Tuning a nanobody against a Campylobacter nucleotidyl transferase domain

The target is a polymerase nucleotidyl transferase domain-containing protein from Campylobacter.

Target sequence: MLGVTKLGLFGSYAKGKEDAFSDIDIVIETDAKKMVKSLGNPFLVVTFLDDFRKSVSDKFGVLVDICDTTSMSAQIKEELVKGAIYV

Starting nanobody, numbered sequentially: QVKLQQSGGGLVQPGGSLRLSCAASESSFFILSMGWYRQAPGNQRELVATIFSGGRIKYADSVKGRFTISRDNAKNTVYLQMNNLEPGDTAVYYCNLDVISEYLELEEYWGQGTQVTVSS

The predicted pose of the binder on its target:
């Protein structure tokens, strides 16, 4: 188990308003201790997430942003990832 | 892990209609997109329609106005309503899923294929 506890979309893709140049905006929450244990250290977690971002970007030919909201307050989440749809 | 079960299809006369269904087994971590491709004998597989998890829909130019993609999120099922069918629509139709796994890997799944034949 990798330690990702939530996965979703936000931004234009979540609202069905994207065009050919729209970024794909992905939101995650993680159990940070579990991710570090699974991947080895905090720097490997960063590398892994960047590799994931690139794989999605390469597949769809657009920029991809990953927003980790694990440490964010409920207020900040509501502002940054408003309208997110989660699994 | 994800299994796709297609249904529908068959033989129709030109101008007829068919509805295809594709049900995904218990979903993995996240279904990013669901869609339909088709392949006629001697041709390469081509996109017919795609619906993204947020609701955006993309159609091939050749089917716009005649085909409608929709889905039932509660059942992880995608549908393709095909109206005003033409002989050129004759092909094997495949459903397709792009999935982000629980290990944050982008995975692609394909259904078994359903024959659509527009005879005349």
């Amino acid at each position: 188990m990798l330690g990702v506890t939530k996965l979703g979309l936000f931004g234009s893709y979540a609202k069905g308003k994207e065009d050919a140049f729209s970024d794909i905006d992905i939101v995650i929450e993680t159990d940070a201790k579990k991710m570090v244990k699974s991947l080895g250290n905090p720097f490997l977690v960063v590398t892994f997430l960047d590799d994931f971002r690139k794989s999605v970007s390469d597949k769809f030919g657009v920029l991809v942003d990953i927003c980790d909201t694990t440490s964010m307050s409920a207020q900040i989440k509501e502002e940054l990832v408003k309208g997110a749809i989660y699994v | 892990q994800v299994k796709l079960q297609q249904s529908g299809g068959g033989l129709v006369q030109p101008g007829g209609s068919l509805r295809l269904s594709c049900a995904a087994s218990e979903s993995s971590f996240f279904i990013l997109s669901m869609g339909w491709y088709r392949q006629a004998p001697g041709n390469q597989r081509e996109l017919v329609a795609t619906i993204f998890s947020g609701g955006r829909i993309k159609y091939a130019d050749s089917v716009k106005g005649r085909f409608t993609i929709s889905r039932d999120n509660a059942k992880n099922t995608v549908y393709l309503q095909m109206n005003n069918l033409e002989p050129g629509d004759t092909a094997v139709y495949y459903c397709n899923l792009d999935v982000i796994s629980e290990y944050l890997e982008l995975e692609e799944y394909w259904g078994q294929g359903t024959q659509v034949t527009v005879s005349s």

Every structure and outcome here comes from comparing computer-predicted complexes, and nothing is measured.

With L32F/L104Q, the binder is predicted to underperform the starting design, which remains the incumbent, or best so far. Originally, CDR1 Leu32 rests against target Leu9 and Phe60, and CDR3 Leu104 sits among target Leu2, Val4, Leu7, Phe48 and Phe52. The variant cannot be placed reliably. A polar amide seems ill suited to that greasy cluster, though the bulkier Phe32 may also contribute.

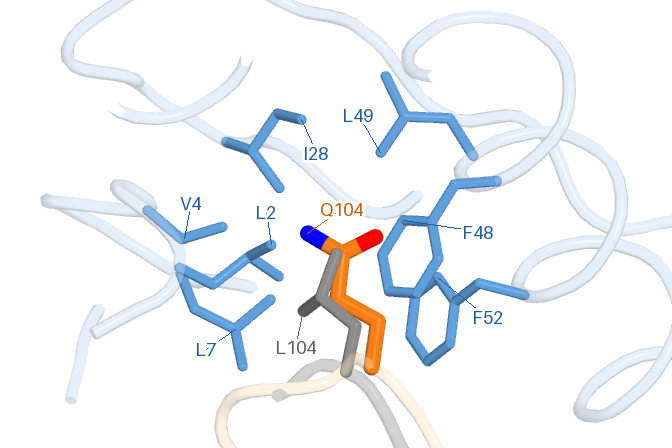
L104Q overlaid on the earlier pose near target Leu2, Val4, Leu7, Phe48 and Phe52, with the old side chain gray, the new one orange and target residues blue. Here and below, any dashes link polar atoms that lie close in one sampled model; a bond that most other predictions lack is treated as absent in the text.

Next is F29H/L106V, probably looser than the incumbent. CDR1 Phe29 only grazes target Val87, while CDR3 Leu106 lies against target Lys59. The variant's pose is uncertain, so lost reach from the shorter valine is only a guess.

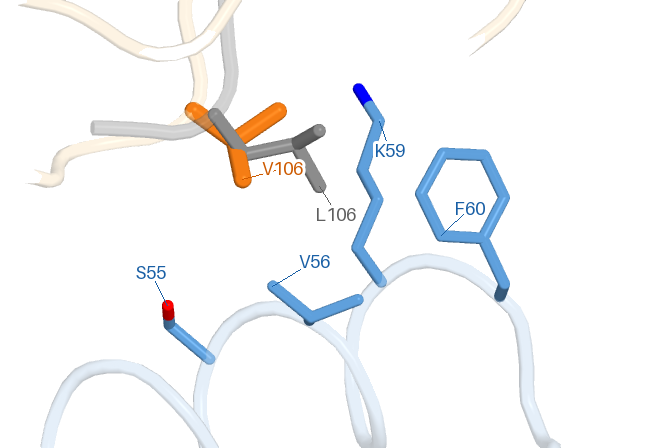
L106V beside target Ser55, Val56, Lys59 and Phe60.

The modeled complex suggests that R56M/L106R loosens binding. CDR2 Arg56 gives up its salt bridge to target Glu18, and binder position 106 brings a positive charge toward target Lys59. Repulsion is plausible, but no dependable pose emerges to check it against.

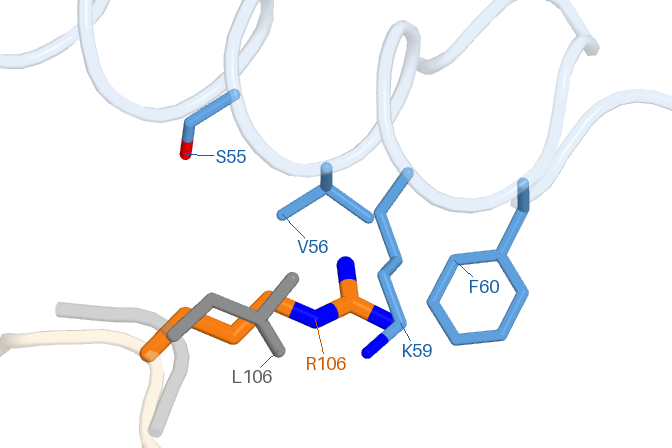
L106R overlaid on the earlier pose near target Val56, Lys59 and Phe60.

The Y103K/L106M variant's affinity is estimated to be close to the incumbent's, so it is not kept. In CDR3, Lys103 leans on target Met1, which Tyr103 only brushes. Met106 spreads across target Val56 and Phe60 as well as Lys59. A long, uncharged side chain appears acceptable there, although the added contacts bring no net gain.

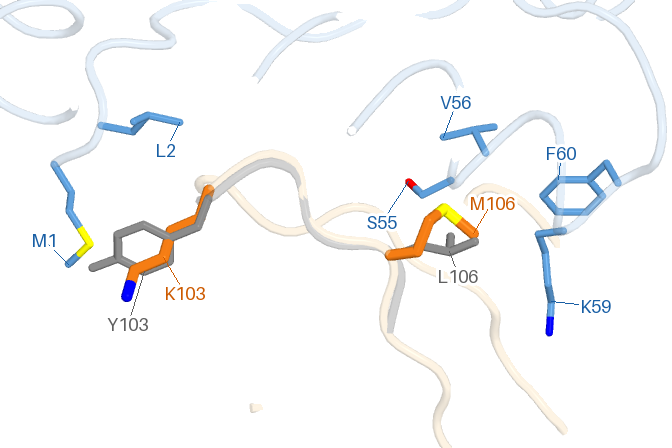
Y103K/L106M near target Met1, Leu2, Val56, Lys59 and Phe60.

With G54I/R56Y, affinity probably stays level, and the incumbent stands. CDR2 Ile54 reaches target Leu9, Tyr13 and Ile85, where glycine makes only glancing contact. Tyr56 trades the Glu18 salt bridge for contact with target Tyr13 and Ala20. Either the changes offset each other or that bridge matters little.

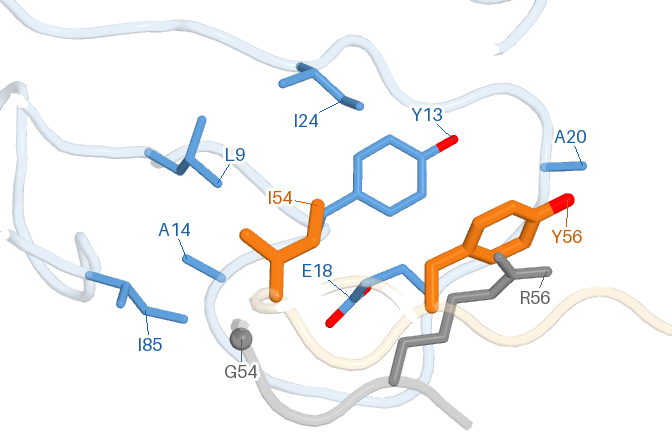
G54I/R56Y near target Leu9, Tyr13, Glu18, Ala20 and Ile85.

The model estimates that S33L boosts binding, making it the new incumbent. CDR1 Ser33 has no consistent partner, whereas leucine settles against target Phe60. This is a lone swap, so it earns the credit, probably by covering more of the aromatic ring. The gain comes even though binder Arg56 loses its bridge to target Glu18.

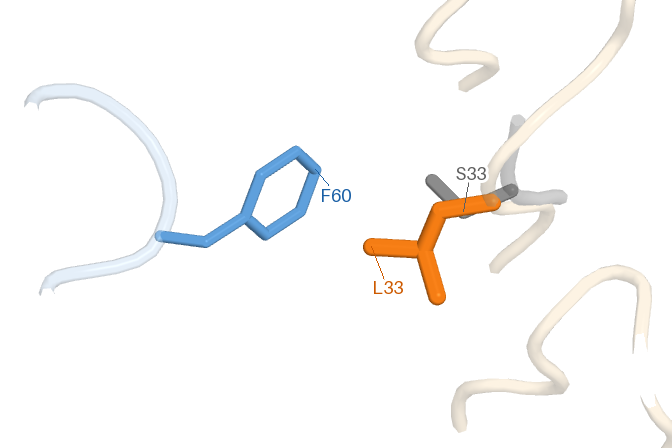
S33L beside target Phe60.

With L32R/L104S, the binder is predicted to fall far below the incumbent. Leu32 on target Leu9 and Phe60 becomes a charged residue, Leu104 in its hydrophobic cluster becomes a small polar one, and the model cannot settle on a pose. Both variants that replace this pair of leucines lose, suggesting that at least one is an anchor.

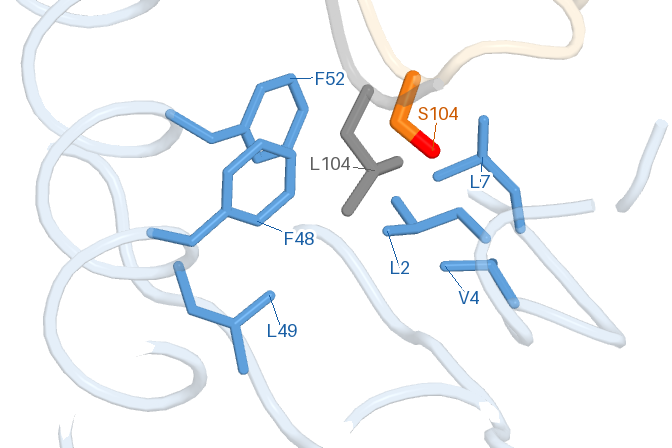
L104S overlaid on the earlier pose near target Leu2, Val4, Leu7, Phe48 and Phe52.

Then comes S53I/G54N, probably indistinguishable from the incumbent and not carried forward. In CDR2, light touches become firmer ones, with Ile53 on target Leu9 and Asn54 on target Tyr13. Other contacts shuffle: binder Phe52 moves from target Tyr13 to Val62, and binder Ile100 leaves target Leu7. Gains and losses may cancel.

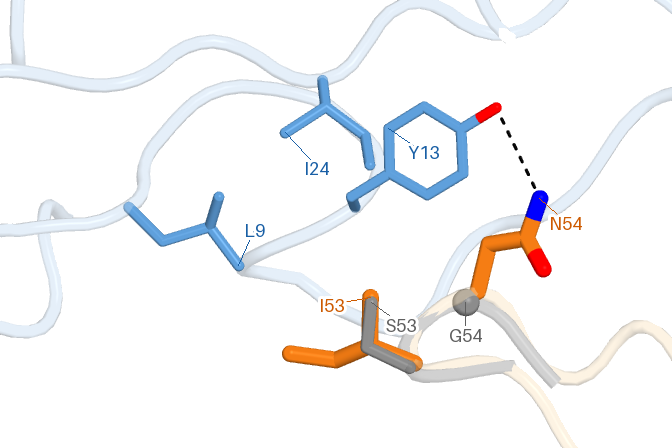
S53I/G54N near target Leu9, Tyr13 and Ile24, with the old binder overlaid on the new pose.

Modeling suggests that F30L/G54N tightens binding, and both swaps are kept. CDR1 Leu30 retains the phenylalanine's contacts with target Leu7, Gly8, Leu9 and Val87 but drops Ile85 and Tyr86. Asn54 merely skims target Tyr13, Ser22 and Asp23, while binder Leu106 picks up target Ser55. The contacts don't readily explain the gain, and neither swap is tested alone.

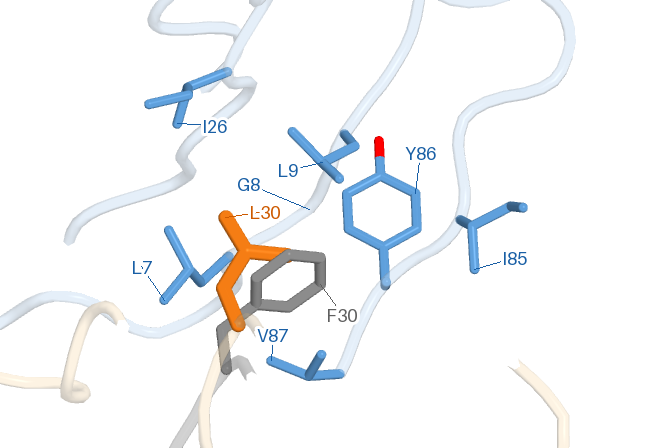
F30L near target Leu7, Gly8, Leu9, Ile85, Tyr86 and Val87.

The E102L/Y103N variant's affinity is estimated to be higher than the incumbent's, so it takes over. CDR3 Glu102 hardly reaches target Val4, but leucine lies against target Leu7. Asn103 exchanges the tyrosine's contact with target Met1 for a hydrogen bond to the backbone of target Leu2. Either could help, since one puts a nonpolar group beside a nonpolar surface and the other pairs up an available backbone group.

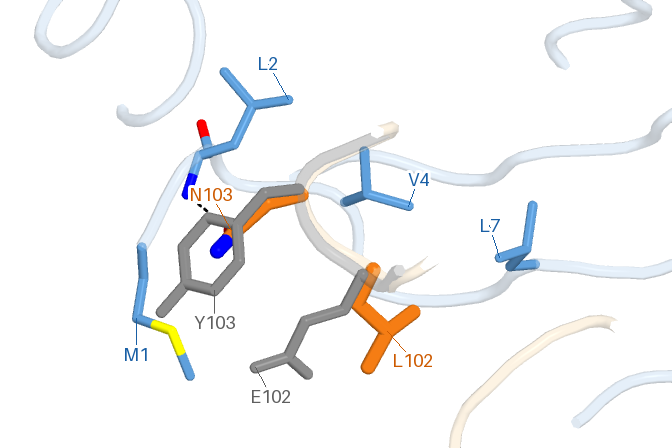
E102L/Y103N near target Met1, Leu2, Val4 and Leu7.

With F52Y/S101T, affinity probably sinks far below the incumbent's. Binder Phe52, in CDR2, nestles among target Ile24, Phe60 and Val62, and tyrosine keeps only Phe60. CDR3 position 101 grazes target Leu7 before and after. The likelier culprit is the tyrosine hydroxyl, which adds length and polarity in a nonpolar spot.

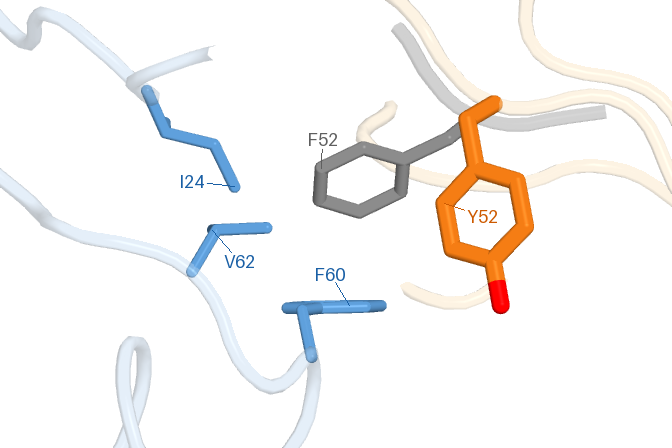
F52Y near target Ile24, Phe60 and Val62.

The model estimates that D98S/N103I greatly diminishes binding. In CDR3, Ser98 still touches target Phe60 but lacks the aspartate's salt bridge to target Lys59. Ile103 contacts target Leu2, but its side chain cannot make the hydrogen bond. Binder Leu102 also slips from target Leu7 to Val4. Nonpolar contact apparently fails to replace the two polar links, though their separate worth is unknown.

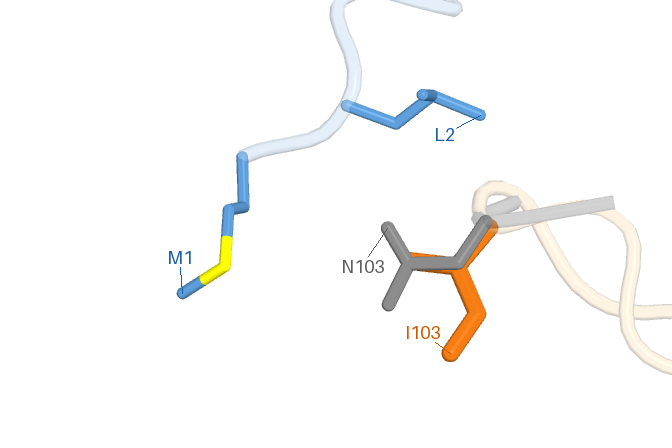
N103I beside target Met1 and Leu2.

With I100H/E105S, the binder is predicted to underperform the incumbent by a wide margin. CDR3 Ile100 spans target Leu7 and Phe52, while neighboring Glu105 has only a marginal contact with that phenylalanine. The variant's placement is unreliable, but a polar imidazole between two hydrophobic residues is the natural suspect.

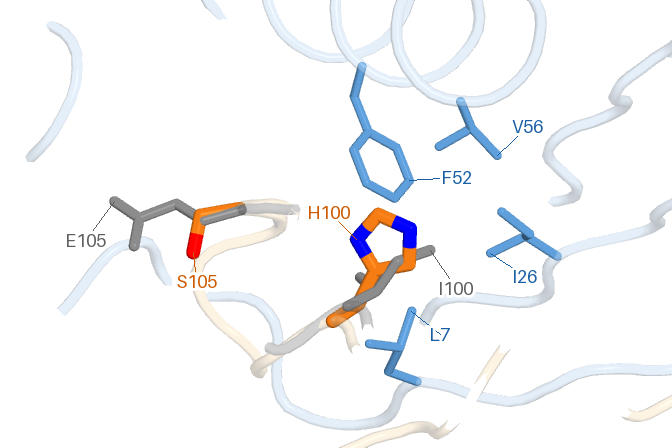
I100H/E105S near target Leu7, Ile26, Phe52 and Val56.

Now S28D/R56K, probably no different from the incumbent, which stays. CDR1 position 28 brushes target Val87 either way. Binder Arg56, by now hydrogen bonded to the backbone of target Phe60, becomes a lysine that just reaches target Asp23. Again, losing an Arg56 interaction shows no clear cost.

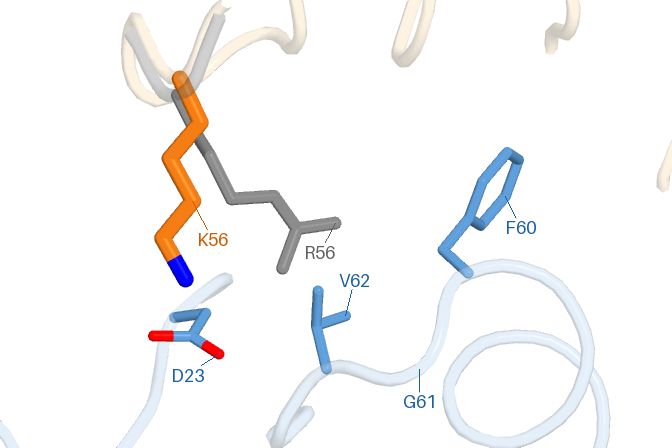
R56K near target Asp23, Phe60, Gly61 and Val62.

The modeled complex suggests that L30V/I100V weakens binding. Binder Val30 keeps the leucine's partners, but Val100 holds only target Phe52 and loses Leu7. Binder Leu32 and Phe52 both come off target Phe60, despite some new contacts elsewhere. Shortening two side chains by a carbon each may shift how the whole binder sits.

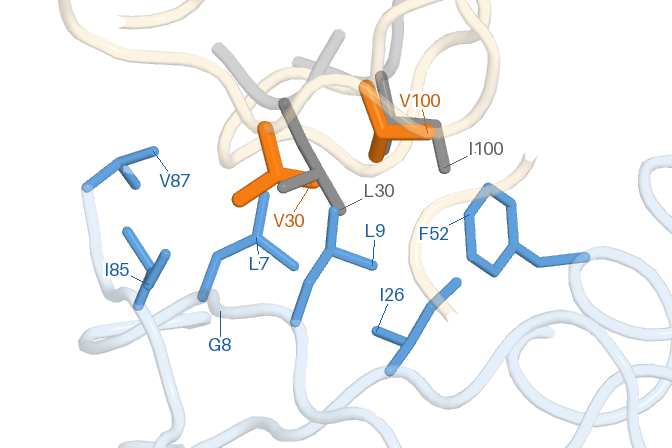
L30V/I100V near target Leu7, Leu9, Phe52 and Val87.

The F29Y/S53I variant's affinity is estimated to exceed the incumbent's, and both swaps are adopted. Binder Tyr29 grazes target Val87 just as phenylalanine does. Ile53 turns the serine's faint contacts into packing against target Leu9 and Tyr13, and its backbone hydrogen bonds to Tyr13. That makes Ile53 the likelier contributor. Its earlier appearance with G54N brings no gain, so the intervening changes or Tyr29 may matter too.

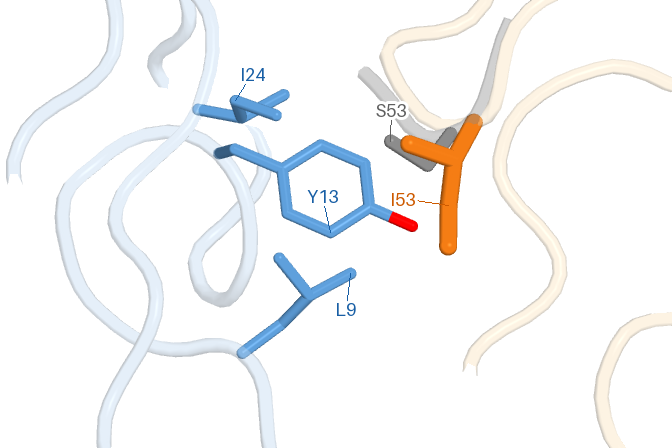
S53I near target Leu9, Tyr13 and Ile24.

With Y29F/F52E, affinity probably drops far below the incumbent's. Binder position 29 regains its original residue and still only brushes target Val87. Binder Glu52 keeps target Phe60 but loses Ile24 and Val62, as tyrosine does. New backbone hydrogen bonds involving binder Asn54 and Arg56 don't rescue it, and Ile100 and Leu106 lose target Leu7 and Lys59, respectively. A carboxylate likely suits this nonpolar site poorly.

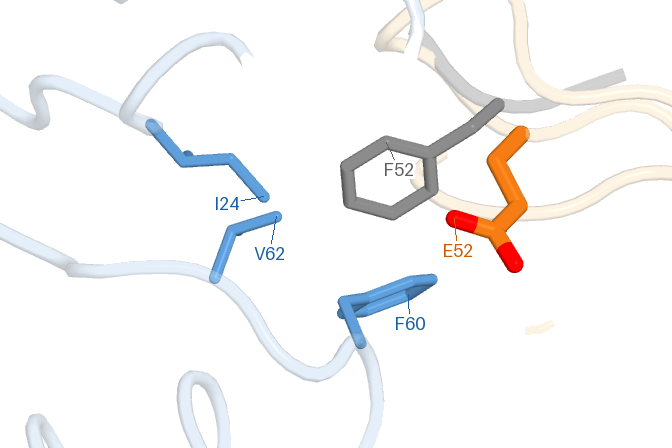
F52E near target Ile24, Phe60 and Val62.

The best design overall carries F29Y/F30L/S33L/S53I/G54N/E102L/Y103N. It has a confidently modeled interface and is predicted to bind far better than the start.

Final sequence: QVKLQQSGGGLVQPGGSLRLSCAASESSYLILLMGWYRQAPGNQRELVATIFINGRIKYADSVKGRFTISRDNAKNTVYLQMNNLEPGDTAVYYCNLDVISLNLELEEYWGQGTQVTVSS

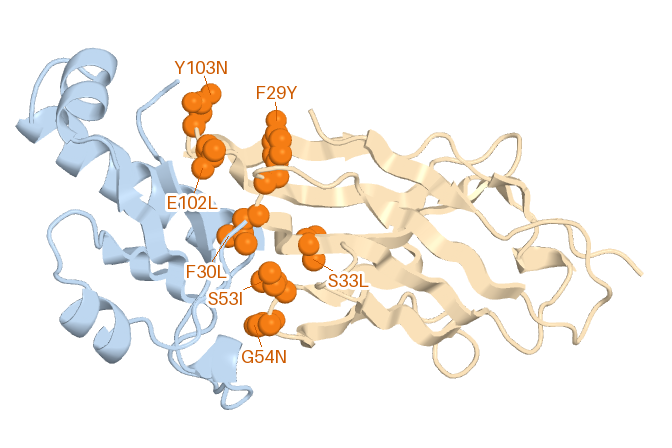
The final complex, with the target pale blue, the binder pale orange and side chains that differ from the start as orange spheres.

The predictions favor broad hydrophobic coverage of this target. Around target Phe60, that means binder Leu32, Leu33 and Phe52, the last also reaching target Ile24 and Val62. Target Leu7 takes aliphatic side chains from binder Leu30, Ile100 and Leu102, while Leu104 sits among target Leu2, Val4, Phe48 and Phe52. Binder Ile53 covers target Leu9 and Tyr13, and position 106 suits leucine or methionine along the helix bearing target Lys59.

The polar links that look worth keeping are binder Asp98 to target Lys59 and binder Asn103 to the backbone of target Leu2. Binder Arg56 ends up bridging to target Asp23, but it changes partners often and seems replaceable by tyrosine or lysine. The predictions disfavor polar or charged groups at binder positions 32, 52, 100 and 104, valine at both 30 and 100, and valine or arginine at 106. All of these warnings come from paired swaps, so the blame on any one position remains an inference.